# Fitting a nanobody to gene 61 protein

How can a binder cover exposed aromatic side chains while also satisfying the charges beside them? That is the problem posed by a patch of helices and loops on gene 61 protein from a Mycobacterium phage. All structures and outcomes here are computed predictions, untested by experiment.

Target sequence: MRRVLITGSRVWKDRTTVWDALADELHRSPYGLVVVHGGARGADDIADRWAWGMRQEGFNVTPELHRADWEWHGKKAGVLRNIEMVRAGADVCLAFPLGRSVGTRHCMREAQKAGIPVINFGDKP

Starting nanobody: QLQLVESGGGLVQAGGSMRLSCAASRNTKGVFMGWHRQAPGKQRELVAKIAANTKIYADSVKGRFTISRDNTKNTVYLQMNSLKVEDTAVYYCAALDVVADEWYWGQGTQVTVSS

Computed backbone of the complex, before any changes:
Amino acid sequence: MRRVLITGSRVWKDRTTVWDALADELHRSPYGLVVVHGGARGADDIADRWAWGMRQEGFNVTPELHRADWEWHGKKAGVLRNIEMVRAGADVCLAFPLGRSVGTRHCMREAQKAGIPVINFGDKP
Amino acid sequence: QLQLVESGGGLVQAGGSMRLSCAASRNTKGVFMGWHRQAPGKQRELVAKIAANTKIYADSVKGRFTISRDNTKNTVYLQMNSLKVEDTAVYYCAALDVVADEWYWGQGTQVTVSS
């Protein structure tokens, strides 16, 4: 299964850009797609809904949720969740940053360090 | 406001072939697309659907029909071979926006298979 790591702005609204990126990755996968994301609003939510909708229609697409534990980890929760997602492994990272997007850009840097190709669909640094 | 326009229908003899086309008015690569049909007096039924390169067929058409997609033209095709009289129906192009849970339908194209 091809593993796609999603990271992006909590205020990302352009669902077509997210869908087209995910569809391109599904096209590259003869065995199906795992959509790895952090369960946030915005880009994560769009990707999650796309994955569930495709799965309900019989396509081999599986969401993989990695929630941050804000209650236990406080301010570190987002950073730790990003590290966990990258450590779980991915074939590509699809990034949807807007403006500063500190958490998204942190995830992009962790993916790059791990040798995961990063494709940026949002604002440039 | 996604619009779907079917073409390629008509009259064909049993055993013959026909190709249907569905043009979408916007880029739809992230939206699954498909073909449904409705024979006289019957409910609309799925024929085939495609997302990326993944294809799903109704049992009644497996091995005879092939769905394909040209992502550069926003167009989906249905190649129908070894046609049977029971394939006679109005064929509808469909797309589902799985995030918004919104269906888009074409106007339909008549396929008539004569013996």

Numbering is sequential along each chain, not by an antibody scheme. Swapped residues belong to the binder, and the partners they touch to the target. Each trial modifies the reference, the best design so far. At first this is the starting nanobody, which the model cannot place reliably.

## Trial 1

What happens on changing alanine 52 to valine in CDR2 and alanine 100 to aspartate in CDR3?

Predicted binding stays equally poor. With no reliable pose, there are no contacts to interpret.

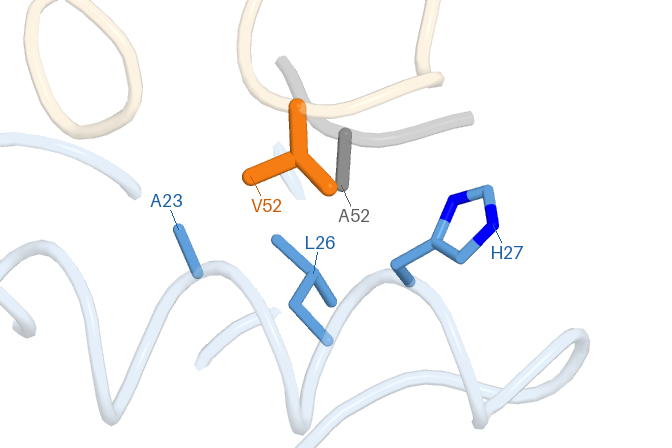
Alanine 52 to valine near target Ala23, Leu26 and His27, with the old side chain gray, the new one orange and target residues blue. Only one of the repeated predictions is pictured each time, with dashes for its possible hydrogen bonds; only those that persist from model to model count as bonds in the text.

## Trial 2

How does the start fare with lysine 29 to arginine in CDR1 and asparagine 53 to aspartate in CDR2?

By the model, it is no more likely to bind. Its placement remains uncertain, and neither swap is kept.

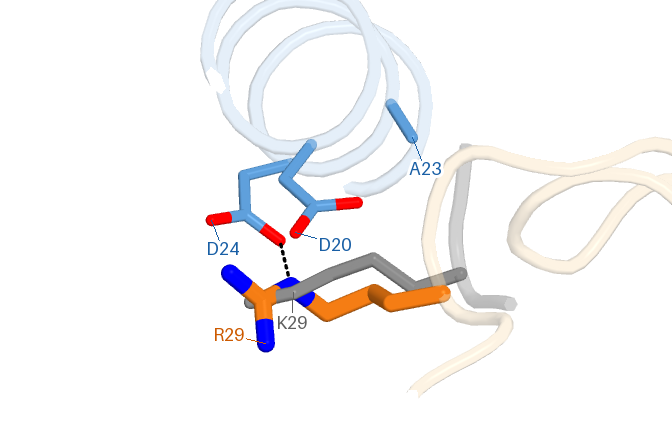
Lysine 29 to arginine near target Asp20, Ala23 and Asp24.

## Trial 3

What about phenylalanine 32 to asparagine, trading a CDR1 ring for a small amide?

The prediction is as poor as before, still without a settled pose. The start remains the reference.

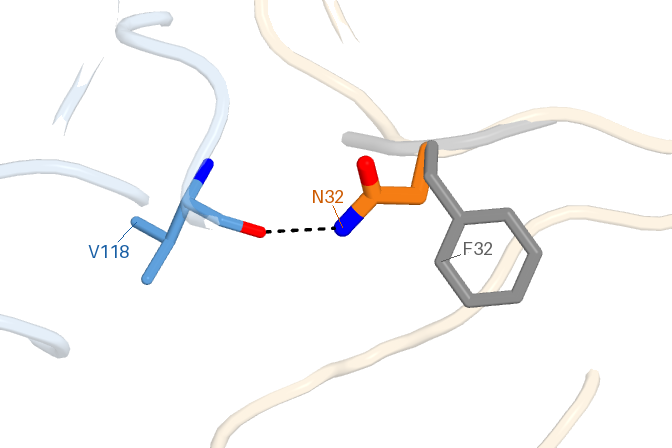
Phenylalanine 32 to asparagine near target Val118, with the old binder overlaid on the new pose.

## Trial 4

What follows from valine 31 to tyrosine in CDR1 together with threonine 54 to histidine in CDR2?

This design is predicted to bind far better and becomes the reference. Binder Tyr31 rests against Trp19, while His54 hydrogen-bonds to the backbone of Leu26 and Ser29 and touches Leu26, Pro30 and Phe59. The rings may anchor separate parts of the site, but neither can be credited alone.

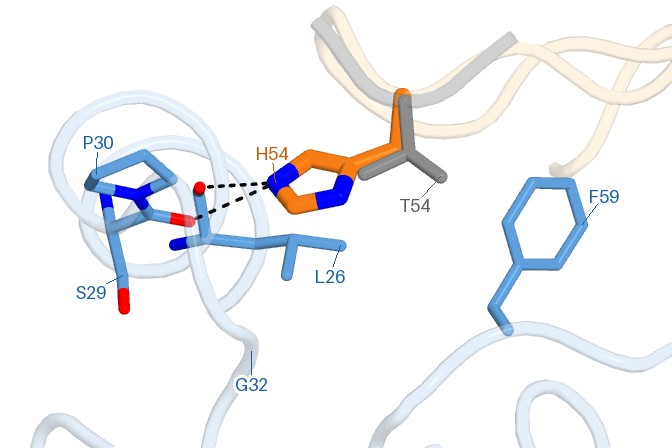
Threonine 54 to histidine among target Leu26, Ser29, Pro30 and Phe59.

## Trial 5

Ala100 in CDR3 has no consistent partner. What does alanine 100 to aspartate do now?

The modelled interaction gets slightly stronger, and the swap is kept. Asp100 forms a salt bridge with Arg15. Trial 1 included this swap without benefit, perhaps because the charge helps only an already seated binder.

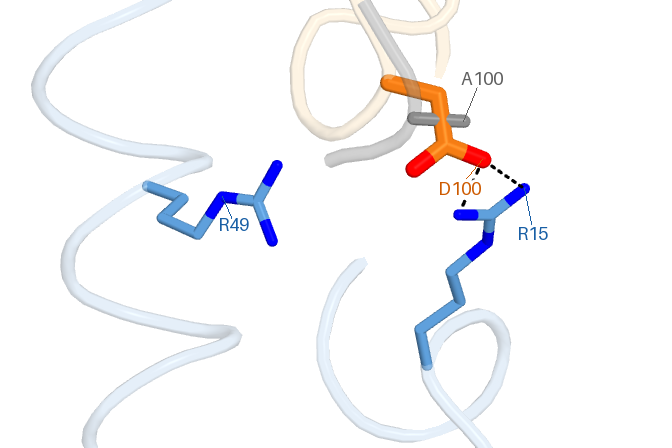
Alanine 100 to aspartate near target Arg15 and Arg49.

## Trial 6

Asp97 in CDR3 forms a salt bridge with Arg15 and touches Trp19. Does lengthening it, aspartate 97 to glutamate, matter?

Predicted binding hardly changes, so the reference stands. Glu97 keeps Trp19 but loses the bridge, and binder Tyr31 parts from Trp19. Neither lost contact seems essential.

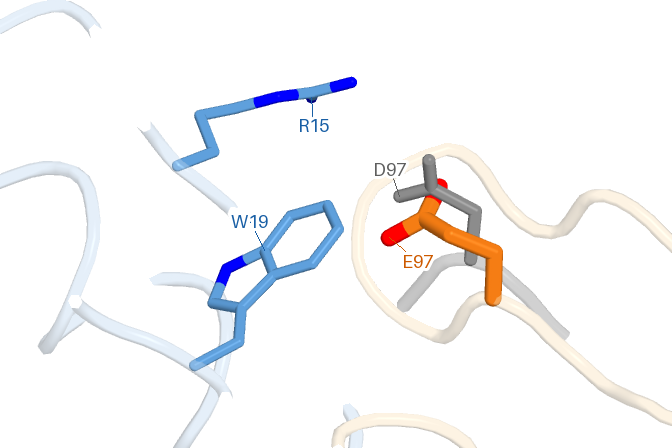
Aspartate 97 to glutamate beside target Arg15 and Trp19.

## Trial 7

Lys55 in CDR2 makes no lasting contact. What comes of lysine 55 to threonine?

The modelled interaction is about the same, and lysine stays. Thr55 only grazes Phe59, and binder Lys29 loses its packing against Asp24. Position 55 appears peripheral.

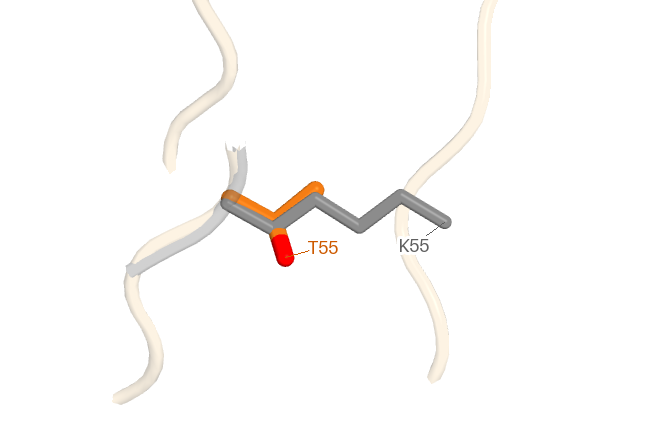
Lysine 55 to threonine, with no target residue near enough to draw.

## Trial 8

What if aspartate 97 to isoleucine removes the charge beside target Arg15 and Trp19?

The model finds binding about as likely, and the reference is unchanged. Ile97 touches Trp19 without a salt bridge. Binder Tyr31, Phe32 and Val98 lose contact with Trp19, Met54 and Trp50, respectively. Nonpolar packing at position 97 may offset these losses.

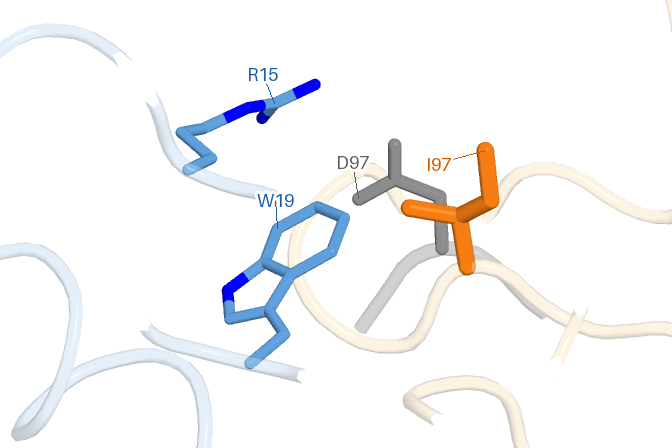
Aspartate 97 to isoleucine beside target Arg15 and Trp19.

## Trial 9

Val99 in CDR3 lies against Trp19, Arg49 and Trp50, and its backbone hydrogen-bonds to Arg49. How does valine 99 to aspartate fare?

It is predicted to bind far worse and is dropped. The model can no longer place the binder reliably. Burying a carboxylate between tryptophans probably costs more than the nearby arginine can repay.

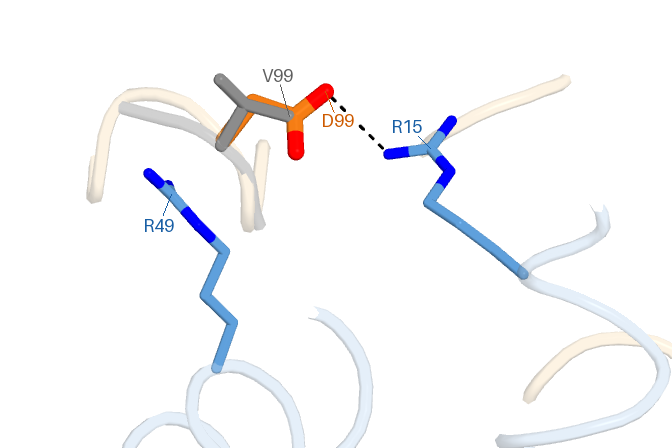
Valine 99 to aspartate near target Arg15 and Arg49, with the old binder overlaid on the new pose.

## Trial 10

Asn53 in CDR2 sits against His27, hydrogen-bonding to its side chain and backbone. What does asparagine 53 to histidine do?

The modelled interaction gets much weaker, so asparagine stays. His53 still touches His27 and bonds to the backbone there and at Ser29, but the side-chain bond disappears. Binder Gly30 loses its bond to Asp20, Lys29 shifts its packing from Asp24 to Ala23, and His54 reaches target Tyr31. The compact amide probably fits His27 in a way the ring cannot.

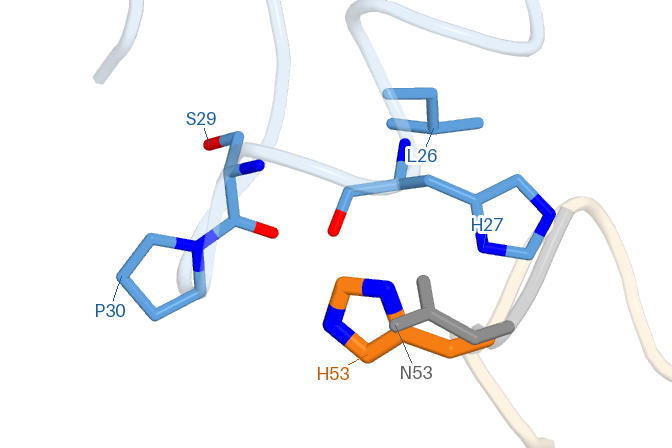
Asparagine 53 to histidine near target Leu26, His27, Ser29 and Pro30.

## Trial 11

The backbone of Gly30 in CDR1 hydrogen-bonds to Asp20 and Trp50, while His54 holds Leu26, Ser29, Pro30 and Phe59. What follows from glycine 30 to methionine plus histidine 54 to isoleucine?

Binding becomes far less likely, by the model, and both swaps are discarded. No dependable pose remains. Methionine may crowd a close backbone approach, and isoleucine's side chain cannot hydrogen-bond, so either or both could be responsible.

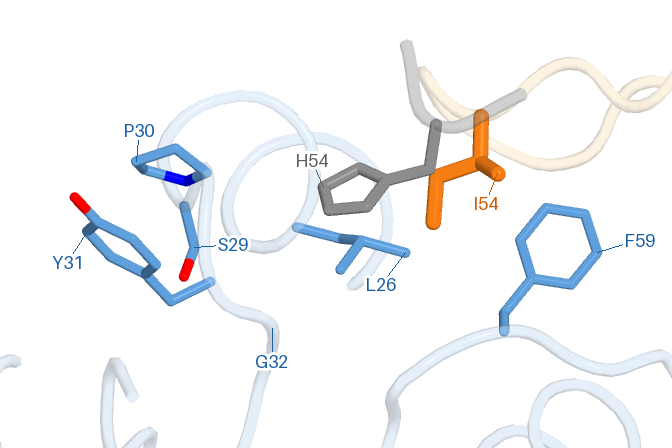
Histidine 54 to isoleucine among target Leu26, Ser29, Pro30 and Phe59.

## Trial 12

Ile50 in CDR2 only brushes Phe59. Does isoleucine 50 to leucine make a difference?

The variant is predicted to bind far worse and is set aside. Leu50 brushes Phe59 just as lightly, and binder Lys29 loses its packing against Asp24. These contacts do not explain so large a drop.

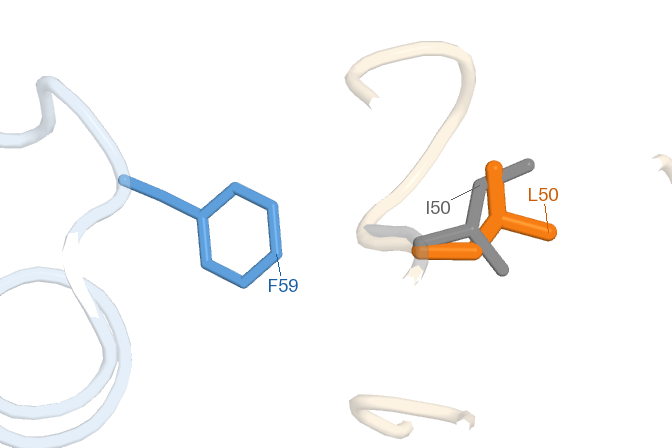
Isoleucine 50 to leucine near target Phe59.

## Trial 13

Phe32 in CDR1 lies against Met54, Glu57 and Phe59. What is the effect of phenylalanine 32 to isoleucine?

The modelled interaction gets stronger, making this the new reference. Ile32 keeps the same partners, and binder Lys29 gains contact with Ala23. A smaller hydrophobic side chain may let CDR1 settle more comfortably.

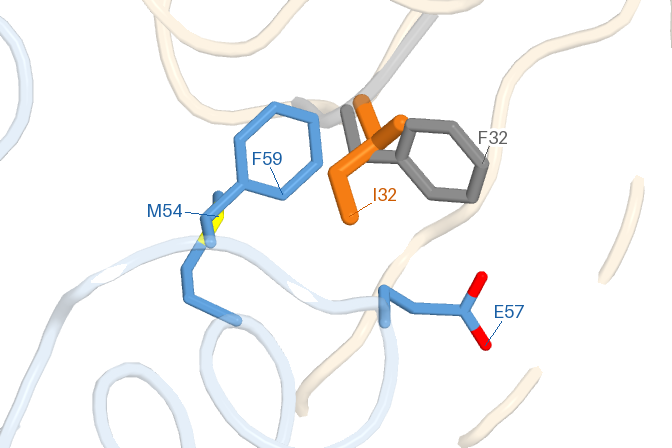
Phenylalanine 32 to isoleucine against target Met54, Glu57 and Phe59.

## Trial 14

His54 bonds to the backbone of Leu26 and Ser29, and Asp97 pairs with Arg15. What about histidine 54 to tryptophan with aspartate 97 to phenylalanine?

Predicted binding is far worse, and neither swap is kept. Trp54 touches target Leu26, Pro30, Tyr31 and Phe59, and Phe97 touches Trp19, but the hydrogen bonds and salt bridge are gone. Binder Asn27 and Gly30 also lose their bonds to Asp20. Since position 97 tolerates other swaps, tryptophan is the likelier cause, though this trial cannot separate them.

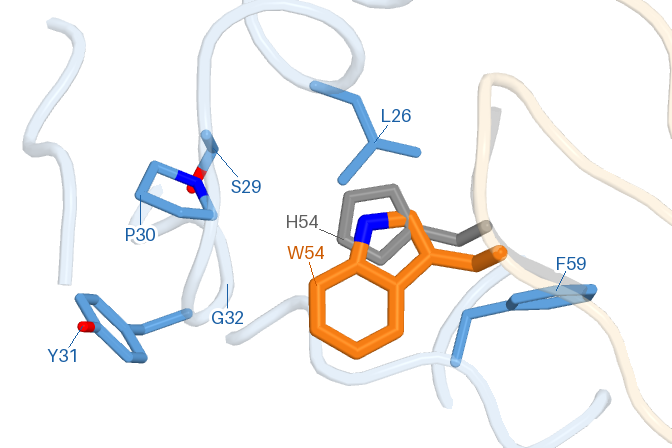
Histidine 54 to tryptophan among target Leu26, Ser29, Pro30, Tyr31 and Phe59.

## Trial 15

Lys29 in CDR1 runs along Asp20, Ala23 and Asp24, forming a salt bridge with Asp24. How does lysine 29 to tyrosine compare?

The model makes binding slightly less likely, so lysine remains. Tyr29 covers the same residues without the bridge. Binder Ala52 gains contact with Ala23, while Gly30 loses its bond to Asp20. This acidic patch seems to mildly prefer a positive charge.

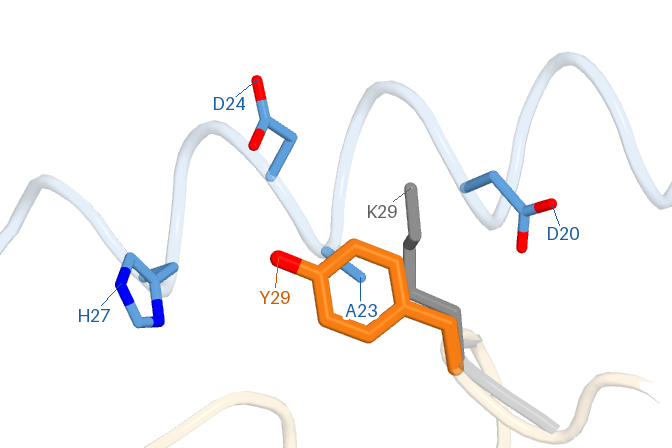
Lysine 29 to tyrosine near target Asp20, Ala23, Asp24 and His27.

## Trial 16

Against the same acidic patch, what does lysine 29 to arginine do?

The modelled interaction holds about level, and the reference stands. Arg29 forms salt bridges with Asp20 and Asp24 but packs only against Asp20, and binder Gly30 loses its bond to that residue. The gains and losses plausibly cancel.

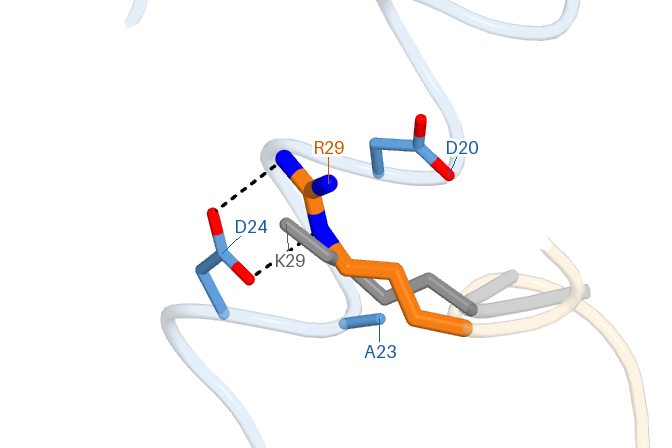
Lysine 29 to arginine beside target Asp20, Ala23 and Asp24.

## Trial 17

Asp97 still contacts Arg15 and Trp19. With binder Ile32 in place, how does aspartate 97 to isoleucine fare?

Predicted binding is again essentially unchanged, and aspartate stays. Ile97 keeps Trp19, while the salt bridge and the bond from binder Gly30 to Asp20 are lost. Charge appears optional here.

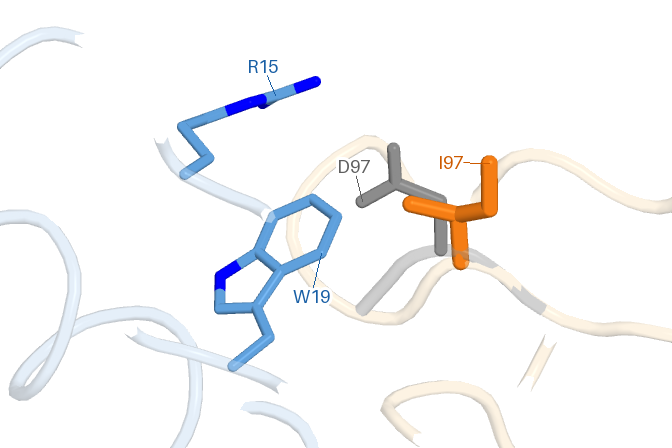
Aspartate 97 to isoleucine near target Arg15 and Trp19.

## Trial 18

Ala51 in CDR2 touches Met54 and Phe59. What results from enlarging it, alanine 51 to phenylalanine?

The design is predicted to bind worse and is not kept. Phe51 additionally reaches Ala23, Leu26 and Trp50, and binder Val98 meets Met54. However, binder Asn27 loses its bond to Asp20, and Lys29 its packing against Ala23 and Asp24. The ring may wedge CDR1 away from the helix.

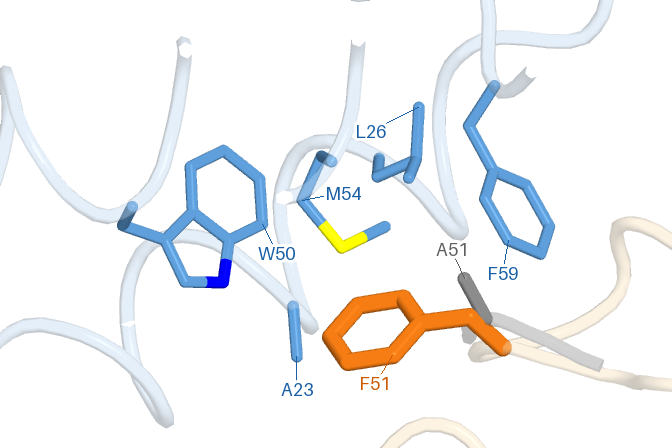
Alanine 51 to phenylalanine among target Ala23, Leu26, Trp50, Met54 and Phe59.

## What this target wants

The best design comes from trial 13. It carries valine 31 to tyrosine, phenylalanine 32 to isoleucine, threonine 54 to histidine and alanine 100 to aspartate. Its interface is confidently modelled, and it is predicted to bind far better than the start.

Final nanobody: QLQLVESGGGLVQAGGSMRLSCAASRNTKGYIMGWHRQAPGKQRELVAKIAANHKIYADSVKGRFTISRDNTKNTVYLQMNSLKVEDTAVYYCAALDVVDDEWYWGQGTQVTVSS

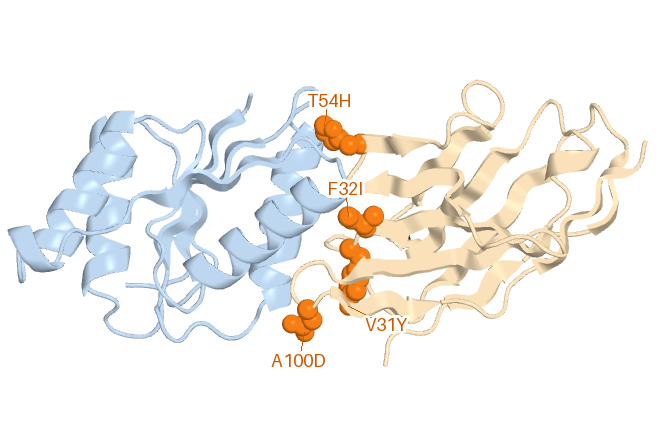
The final complex, with the target pale blue, the binder pale orange and side chains that differ from the start as orange spheres.

In CDR1, the predictions favor a positive side chain at 29 facing target Asp24, and isoleucine over phenylalanine at 32. The best design also has binder Asn27 and Gly30 bonding to target Asp20, and binder Tyr31 against target Trp19.

In CDR2, they favor a small residue at 51, asparagine at 53 for target His27, and probably histidine at 54 for the target's backbone. In CDR3, they favor nonpolar valine at 99 against the target's tryptophans and, modestly, an acid at 100 for target Arg15. Binder positions 55 and 97 tolerate the single swaps tried.

The predictions argue against an acid at 99, rings at 51 or 53, leucine at 50, and the paired swaps that replace His54. Extra packing is not expected to help when it displaces well-placed hydrogen bonds.